# Reviewing a minibinder against Psychrobacter enoyl-CoA hydratase

This site on enoyl-CoA hydratase from Psychrobacter poses a problem of mixed chemistry. Aliphatic and aromatic side chains lie among lysines, arginines, histidines and a few acids, so a binder has to cover nonpolar surface while leaving the neighbouring polar groups either paired or wet. The starting design is a 75-residue minibinder with two helices joined by a long, acidic loop.

Target sequence: MTYLAFYIAKQGKALDRIISMIDRSPYSHCELVIKNLGEQRYDCISSSHRDGGLRRKTIHMEPSHWVLIPVMCDIDYAVRWFNRRQNFKYDYLALIRTVIPGFYNPERRLFCSEACADMLELVDPASYGLRKLYKWALDNPAT

Starting binder: LRELKELFKANEKLMDQAMVYLDDYLDANDDDDDDYYGDNGDEDDEFDEFMIKLIMFLLEQQKEIYKAIEEAKAQ

Modelled complex:
Amino acid sequence: MTYLAFYIAKQGKALDRIISMIDRSPYSHCELVIKNLGEQRYDCISSSHRDGGLRRKTIHMEPSHWVLIPVMCDIDYAVRWFNRRQNFKYDYLALIRTVIPGFYNPERRLFCSEACADMLELVDPASYGLRKLYKWALDNPAT
Amino acid sequence: LRELKELFKANEKLMDQAMVYLDDYLDANDDDDDDYYGDNGDEDDEFDEFMIKLIMFLLEQQKEIYKAIEEAKAQ
């Protein structure tokens, strides 16, 4: 089972509130969940500044802090996409560009929602902030 | 128009630097419990609120600069 997992901004720190305010959604981060490991642990791919950019890791997701939405995902594609980009860095400006058109395109840097959208093979993944990605997940259930 | 675009890029850089700085500051407590959940201990609320205000101010500036660029293109 694959999911998009959204972190609830108000459960986080000041930066999470800023991201939520910019994106105009209740979320501040997202992960592509490629495997449920049980005991609220998930094998995830996303980009975060804390982890030095794009990375794959196991995350314990406290249910009161995360919203998980099942999605259709070609896992083999997502893993190959990730393996070819493991040194990509995090980019807060990618978030801002979802709300204000930008004039610059930083190479090899990704916001979490952009990375997830690209792994899900969505058209124009740079246009996906957290709000748009959440809405897409609700409108395209995997059931 | 060129000067406005350079101002736009400078303001973008300030926002990125401010967000990176705040992220590093908040992460400095280094409680690595299951990744994304840093320890949100008792932070300096005055500093956090200042940084929120600064970053949101820079965002409003970015919107104004964008608007000015679009108006200059229309002339």

Every structure and binding effect described here is a computational prediction, not a measurement. Each variant is made from, and compared with, the best design so far, called the template.

## D35N

The D35N variant is predicted to bind on par with the template. In the binder's loop, Asp35 forms a salt bridge with target Arg55 and touches Lys57, but also sits near the target's acidic Glu31 and Asp51. Asparagine instead rests against target His60 and hydrogen bonds to its backbone. Removing the charge plausibly gives up attraction and repulsion in similar measure. Asp35 stays.

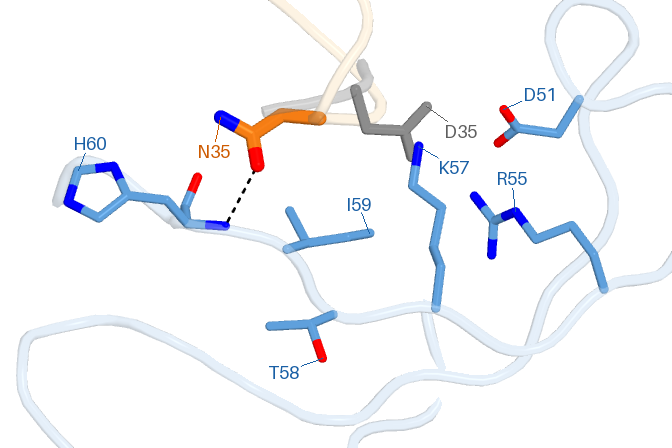
D35N near target Asp51, Arg55, Lys57 and His60, with the old side chain gray, the new one orange and target residues blue. Only one of the repeated predictions is pictured each time, with dashes for its possible hydrogen bonds; the discussion ignores those that don't recur across predictions.

## M19W and D34L

With M19W and D34L in place, the binder is expected to underperform the template. Met19, on the first helix, lies against target Leu15, Ile22 and Tyr92, whereas the loop's Asp34 only grazes target Ile59 and His60. The variant has no reliable bound structure. A rigid indole may fit poorly where flexible methionine sits, though the two effects cannot be separated. Neither replacement is kept.

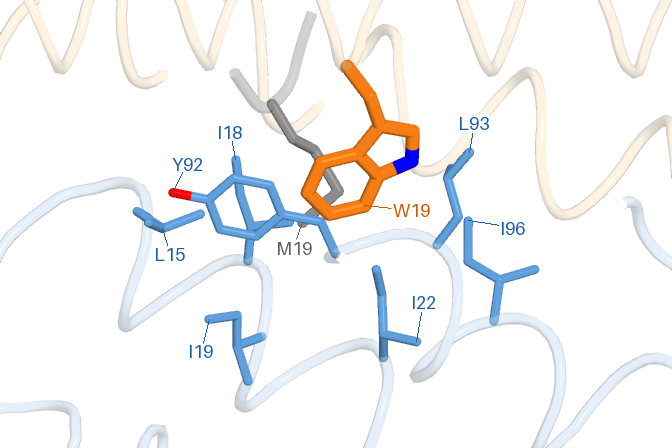
M19W among target Leu15, Ile22, Tyr92 and Ile96.

## M19Q and D34E

M19Q and D34E together undermine the computed interaction, and again the binder cannot be placed with confidence. Glutamine is close to methionine in size but brings an amide into nonpolar surroundings. That seems a likelier cost than lengthening a peripheral acid. The template is unchanged.

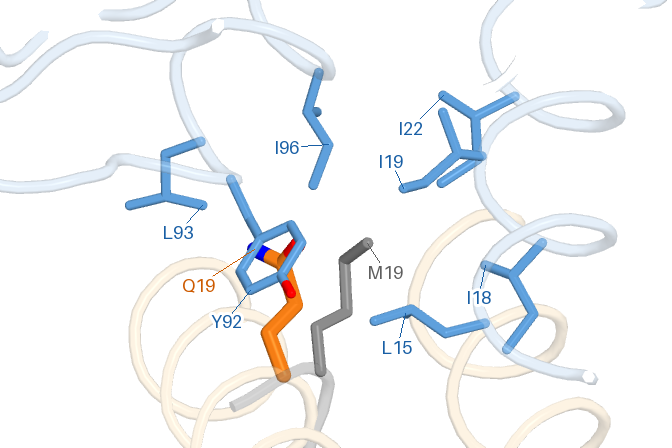
M19Q, laid onto the template's pose, among target Leu15, Ile22 and Tyr92.

## D24E

The D24E variant is expected to bind about as well as the template. Both acids hydrogen bond from the first helix to target His49, and the longer glutamate also leans against it. Elsewhere, binder Asp16 loses its salt bridge to target Arg109 and the loop sheds some packing, so gains and losses may cancel. Asp24 is retained.

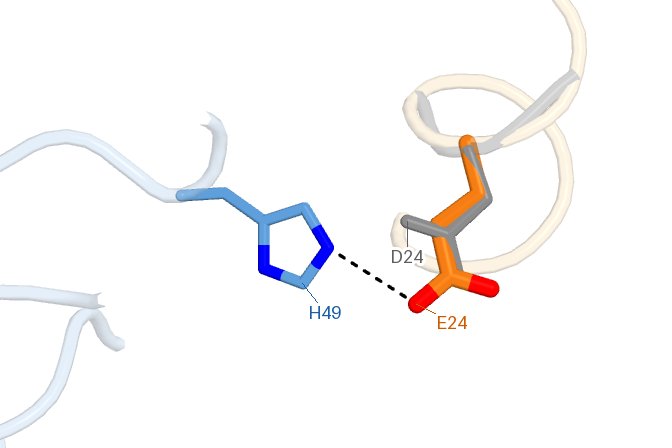
D24E beside target His49.

## D44F

With D44F in place, the binder is predicted to outbind the template. The loop's Asp44 has no lasting contact with the target, while phenylalanine settles against target Lys13, Ala14 and Arg17. Lysine and arginine carry their charges on hydrocarbon stems, so even a basic patch can offer a ring a nonpolar surface. This new packing probably accounts for the gain, although the loop's tyrosines also shift their contacts. Phe44 is carried forward.

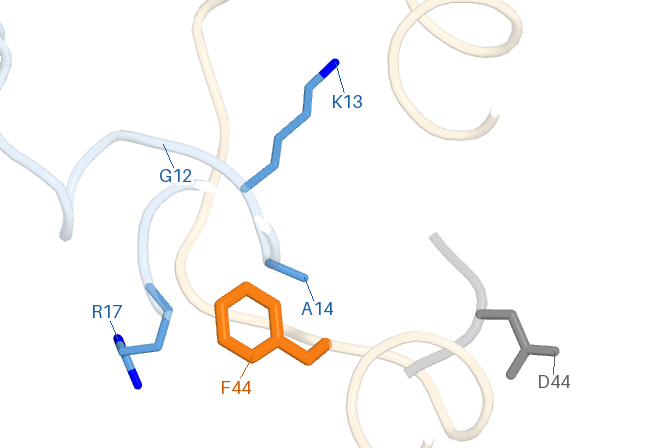
D44F with target Lys13, Ala14 and Arg17, the old binder laid onto the new pose.

## I69T

Due to I69T, the modelled interaction is severely undermined. Ile69, late in the second helix, touches target Phe103, and with threonine no dependable complex emerges. The smaller, more polar side chain may weaken that contact or the helix itself, but the contact alone hardly explains so large a loss. Ile69 stays.

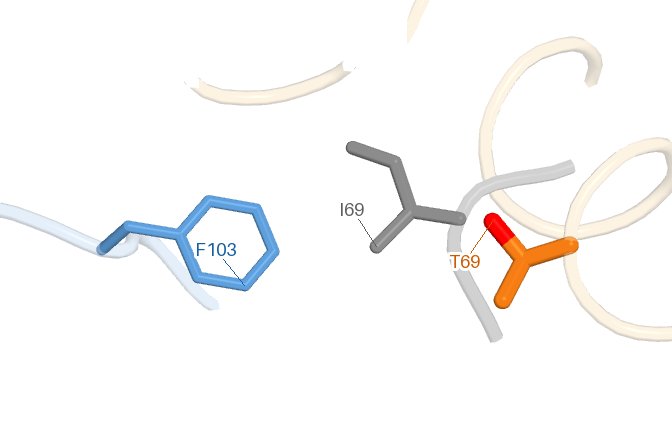
I69T, laid onto the template's pose, beside target Phe103.

## D23I and F44E

The variant with D23I and F44E is predicted to bind far more weakly than the template. Binder Asp23 sits against target Leu15 and His49, hydrogen bonds to Tyr92 and pairs with Arg50. Isoleucine can make neither polar bond, and glutamate puts an acid back where the Phe44 ring lies. Either replacement could be costly, and there is no trustworthy pose to help distinguish them. Both are dropped.

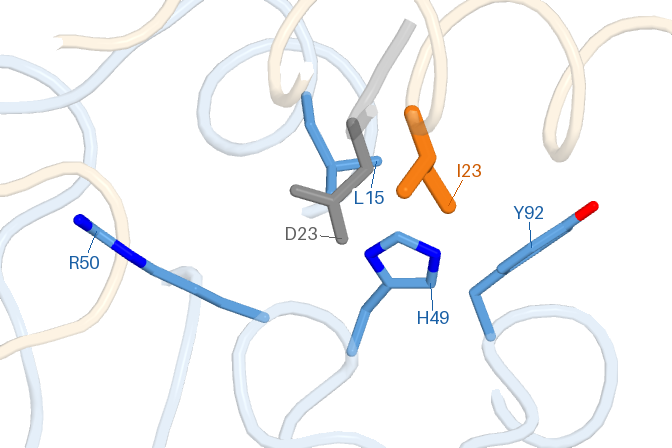
D23I among target Leu15, His49, Arg50 and Tyr92.

## D16E and V20I

With D16E and V20I in the first helix, the modelled binder outbinds the template. Binder Glu16 still touches target Leu93 and remains near the acidic Asp91, but it also reaches Arg109, restoring a salt bridge that the template lacks. Binder Ile20 meets target His49 and Tyr92 as valine does, with more hydrocarbon. Longer reach, fuller packing or both may contribute, and the pair is carried forward.

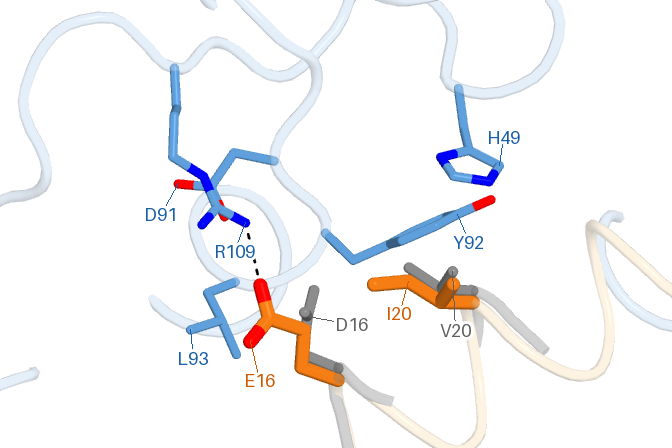
D16E and V20I with target His49, Asp91, Tyr92, Leu93 and Arg109.

## M15A and N40S

Due to M15A and N40S, the predicted interaction is greatly weakened, and the bound arrangement becomes uncertain. Met15 on the first helix covers target Ile96. The loop's Asn40 lies against target Gly12 and Lys13, hydrogen bonding to the glycine's backbone. Both replacements shorten a side chain and may leave it out of reach of its partners. Neither is adopted.

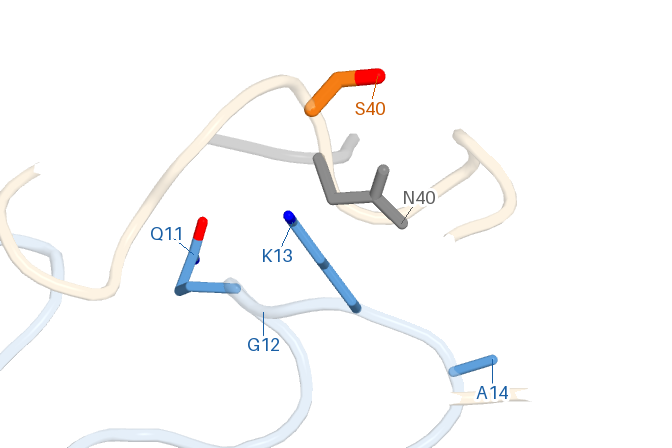
N40S beside target Gln11, Gly12, Lys13 and Ala14.

## F44Y and L59A

The variant with F44Y and L59A is expected to bind more weakly than the template. Tyrosine keeps the ring's contacts with target Lys13, Ala14 and Arg17. On the second helix, however, alanine gives up Leu59's contact with target Ile22 and only brushes Ile100. The lost bulk is the more plausible cause, even though binder Met56 now reaches target Ile22. The template stands.

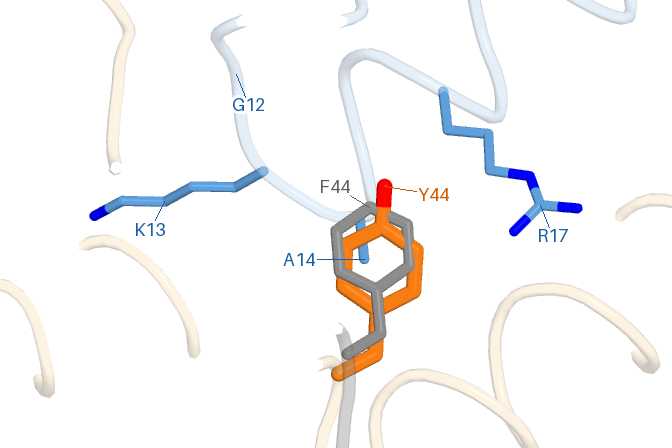
F44Y against target Lys13, Ala14 and Arg17.

## D23T and D30Y

With D23T and D30Y in place, the binder is predicted to fall short of the template. Binder Thr23 preserves the hydrogen bond to target Tyr92 but no longer lies against that residue. In the loop, Tyr30 touches target Lys13 and Arg50, where Asp30 forms salt bridges with both. Trading ion pairs for packing may be a poor exchange here, and threonine's branching may also fit badly. Both aspartates remain.

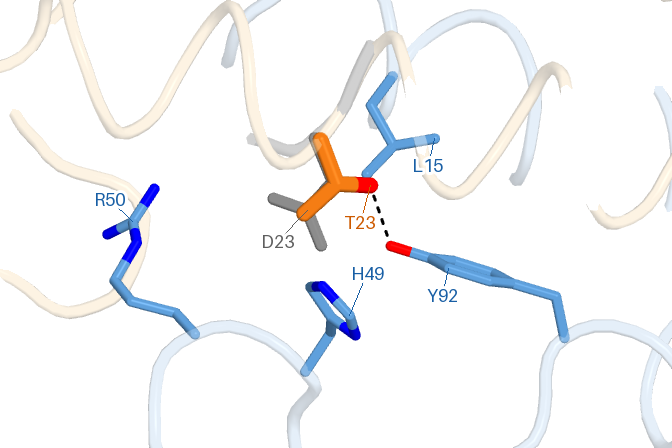
D23T among target Leu15, His49, Arg50 and Tyr92.

## E12K and E16D

E12K and E16D together sharply undermine the computed interaction, leaving no credible pose. Binder Glu12 and Glu16 both touch target Leu93 and form salt bridges with target Arg97 and Arg109, respectively. Lysine would face an arginine with a like charge, while aspartate shortens the other acid. Since earlier templates tolerate aspartate there, the charge reversal is the stronger suspect. Both glutamates stay.

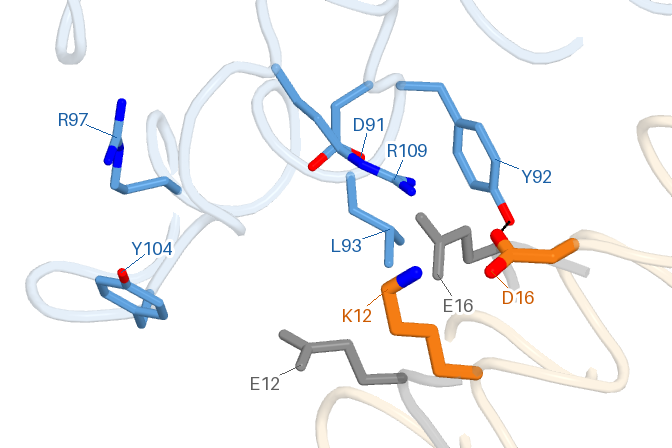
E12K and E16D near target Asp91, Leu93, Arg97 and Arg109.

## L26E and L59Y

The variant with L26E and L59Y is predicted to bind more strongly than the template. Leu26, near the end of the first helix, simply rests on target Lys13 and Leu15. Glutamate hydrogen bonds to the backbone of target Ala14 and Leu15 and pairs with Arg50, while its own backbone bonds to target Lys13. A target helix begins here, and the free amide groups at a helix's start are natural partners for a carboxylate.

Binder Tyr59 meanwhile keeps the contact with target Ile22 and extends to Ile100. Either replacement could supply the gain, and both enter the template.

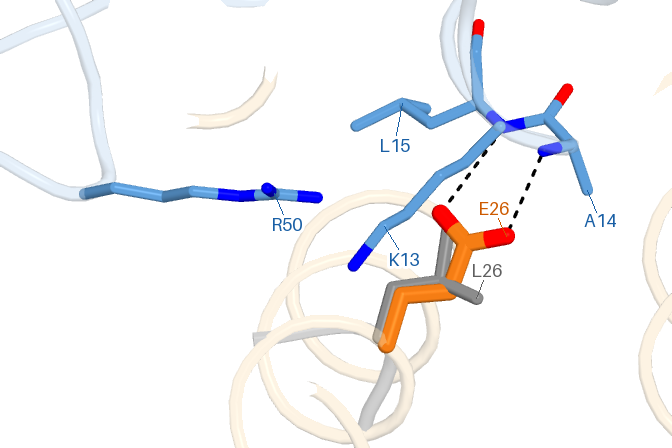
L26E with target Lys13, Ala14, Leu15 and Arg50.

## E12Y and E26Y

With E12Y and E26Y in place, the modelled binder underperforms the template. Binder Tyr12 touches target Leu93 and Phe103 but forfeits the salt bridge to Arg97. Binder Tyr26 stays against target Lys13 and Ala14 without glutamate's hydrogen bonds or its bridge to Arg50. The rings apparently fail to repay the lost polar bonds, and neither is kept.

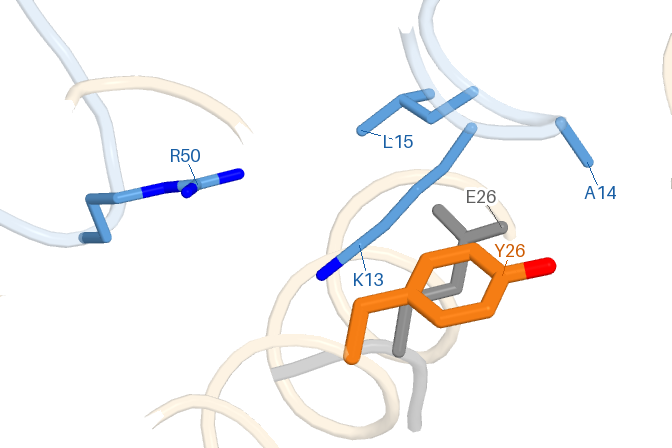
E26Y with target Lys13, Ala14, Leu15 and Arg50.

## D23S and D27K

Due to D23S and D27K, the predicted interaction is reinforced. Binder Ser23 gives up aspartate's salt bridge to target Arg50 but hydrogen bonds to His49 as well as Tyr92, suggesting that a small hydroxyl group suits this spot. One helical turn along, Lys27 touches target Arg50 just as aspartate does.

The contacts explain this result only partly, since the lysine adds positive charge beside an arginine and other polar bonds disappear, including the bridge from binder Glu16 to target Arg109. Both replacements are carried forward.

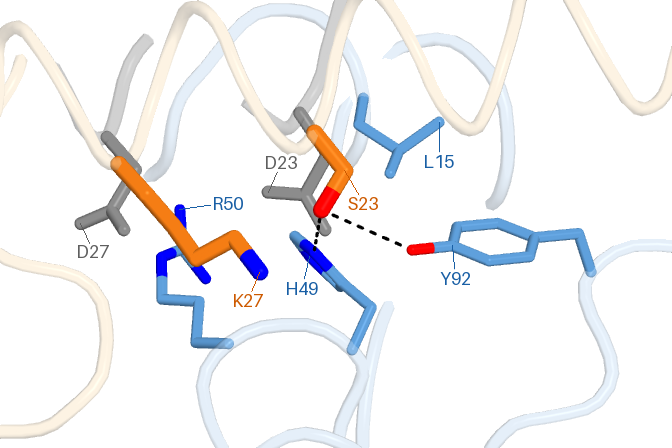
D23S and D27K near target Leu15, His49, Arg50 and Tyr92.

## D34E and I52Y

The variant with D34E and I52Y is expected to show weaker binding than the template. Neither acid at binder position 34 engages the target consistently. On the second helix, Ile52 fits against target Ala14, Arg17 and Ile18, and tyrosine loses the alanine contact. Binder Ser23 also loses its hydrogen bond to target His49, so the larger ring may be nudging the binder out of position. The template is retained.

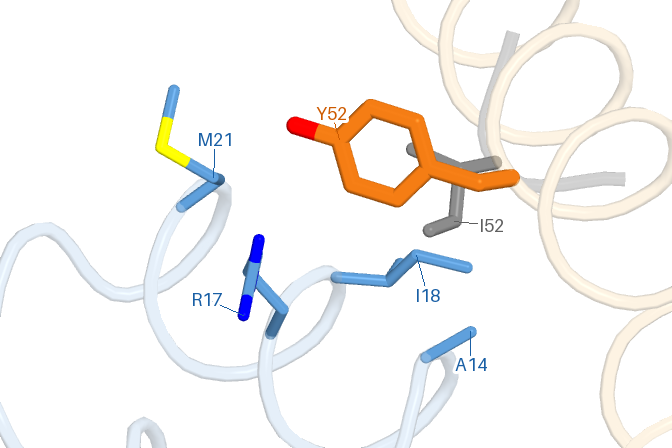
I52Y against target Ala14, Arg17, Ile18 and Met21.

## M19Q

With M19Q alone, the binder is predicted to fall far below the template. Binder Met19 contacts target Leu15 and Tyr92, whereas glutamine keeps only the tyrosine. This variant isolates the replacement, and it supports the inference that the position needs nonpolar character, probably because an amide is costly to strip of water here. Met19 stays.

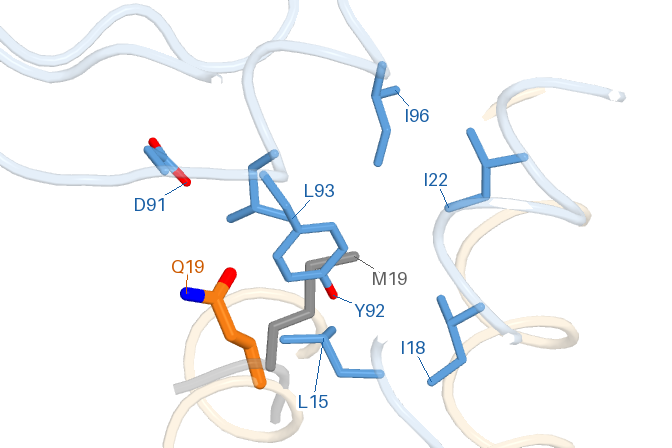
M19Q among target Leu15, Ile18, Ile22, Tyr92 and Ile96.

## The design with D16E, V20I, D23S, L26E, D27K, D44F and L59Y

The best design overall combines these replacements. It is predicted to bind far better than the starting design, and its interface is modelled with confidence.

Final binder: LRELKELFKANEKLMEQAMIYLSDYEKANDDDDDDYYGDNGDEFDEFDEFMIKLIMFLYEQQKEIYKAIEEAKAQ

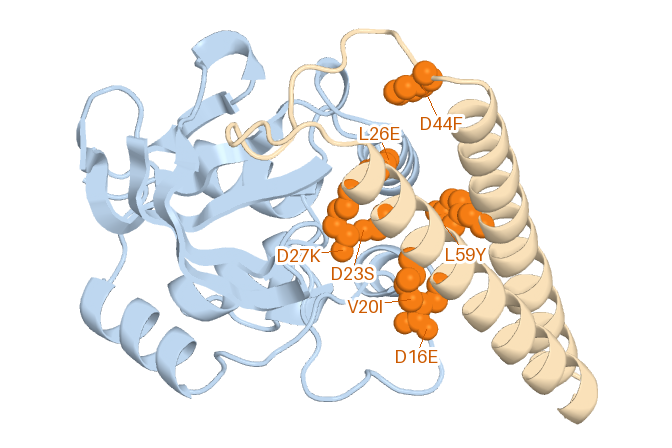
The final complex, with the target pale blue, the binder pale orange and the side chains that differ from the start shown as orange spheres.

## What this target wants from a binder

The predictions favor a nonpolar face spread across both helices. On the first, Phe8 covers target Ile100 and Phe103, Met15 meets target Ile96, and Met19 meets target Leu15 and Tyr92. On the second, Ile52, Ile55 and Met56 cover target Ile18, Met21 and Ile22, while the large Tyr59 spans target Ile22, Ile96 and Ile100. In the loop, they favor phenylalanine at position 44 against target Lys13, Ala14 and Arg17.

The favored polar residues have specific partners: Glu12 for target Arg97, a small hydrogen-bonding Ser23 for target His49 and Tyr92, Glu26 for the backbone of target Ala14 and Leu15, and Asn40 for the backbone of target Gly12. These preferences come from paired replacements, so they are less certain than those for binder Met19, Phe44 and Ile69, each tested alone.

The predictions argue most clearly against polar replacements such as glutamine at binder position 19 or threonine at 69, even though Ile69 is not among the final contacts. More tentatively, they disfavor bulky rings at binder positions 19, 26 and 52, alanine at 15 or 59, branched side chains at 23, and loss of the acid at 12.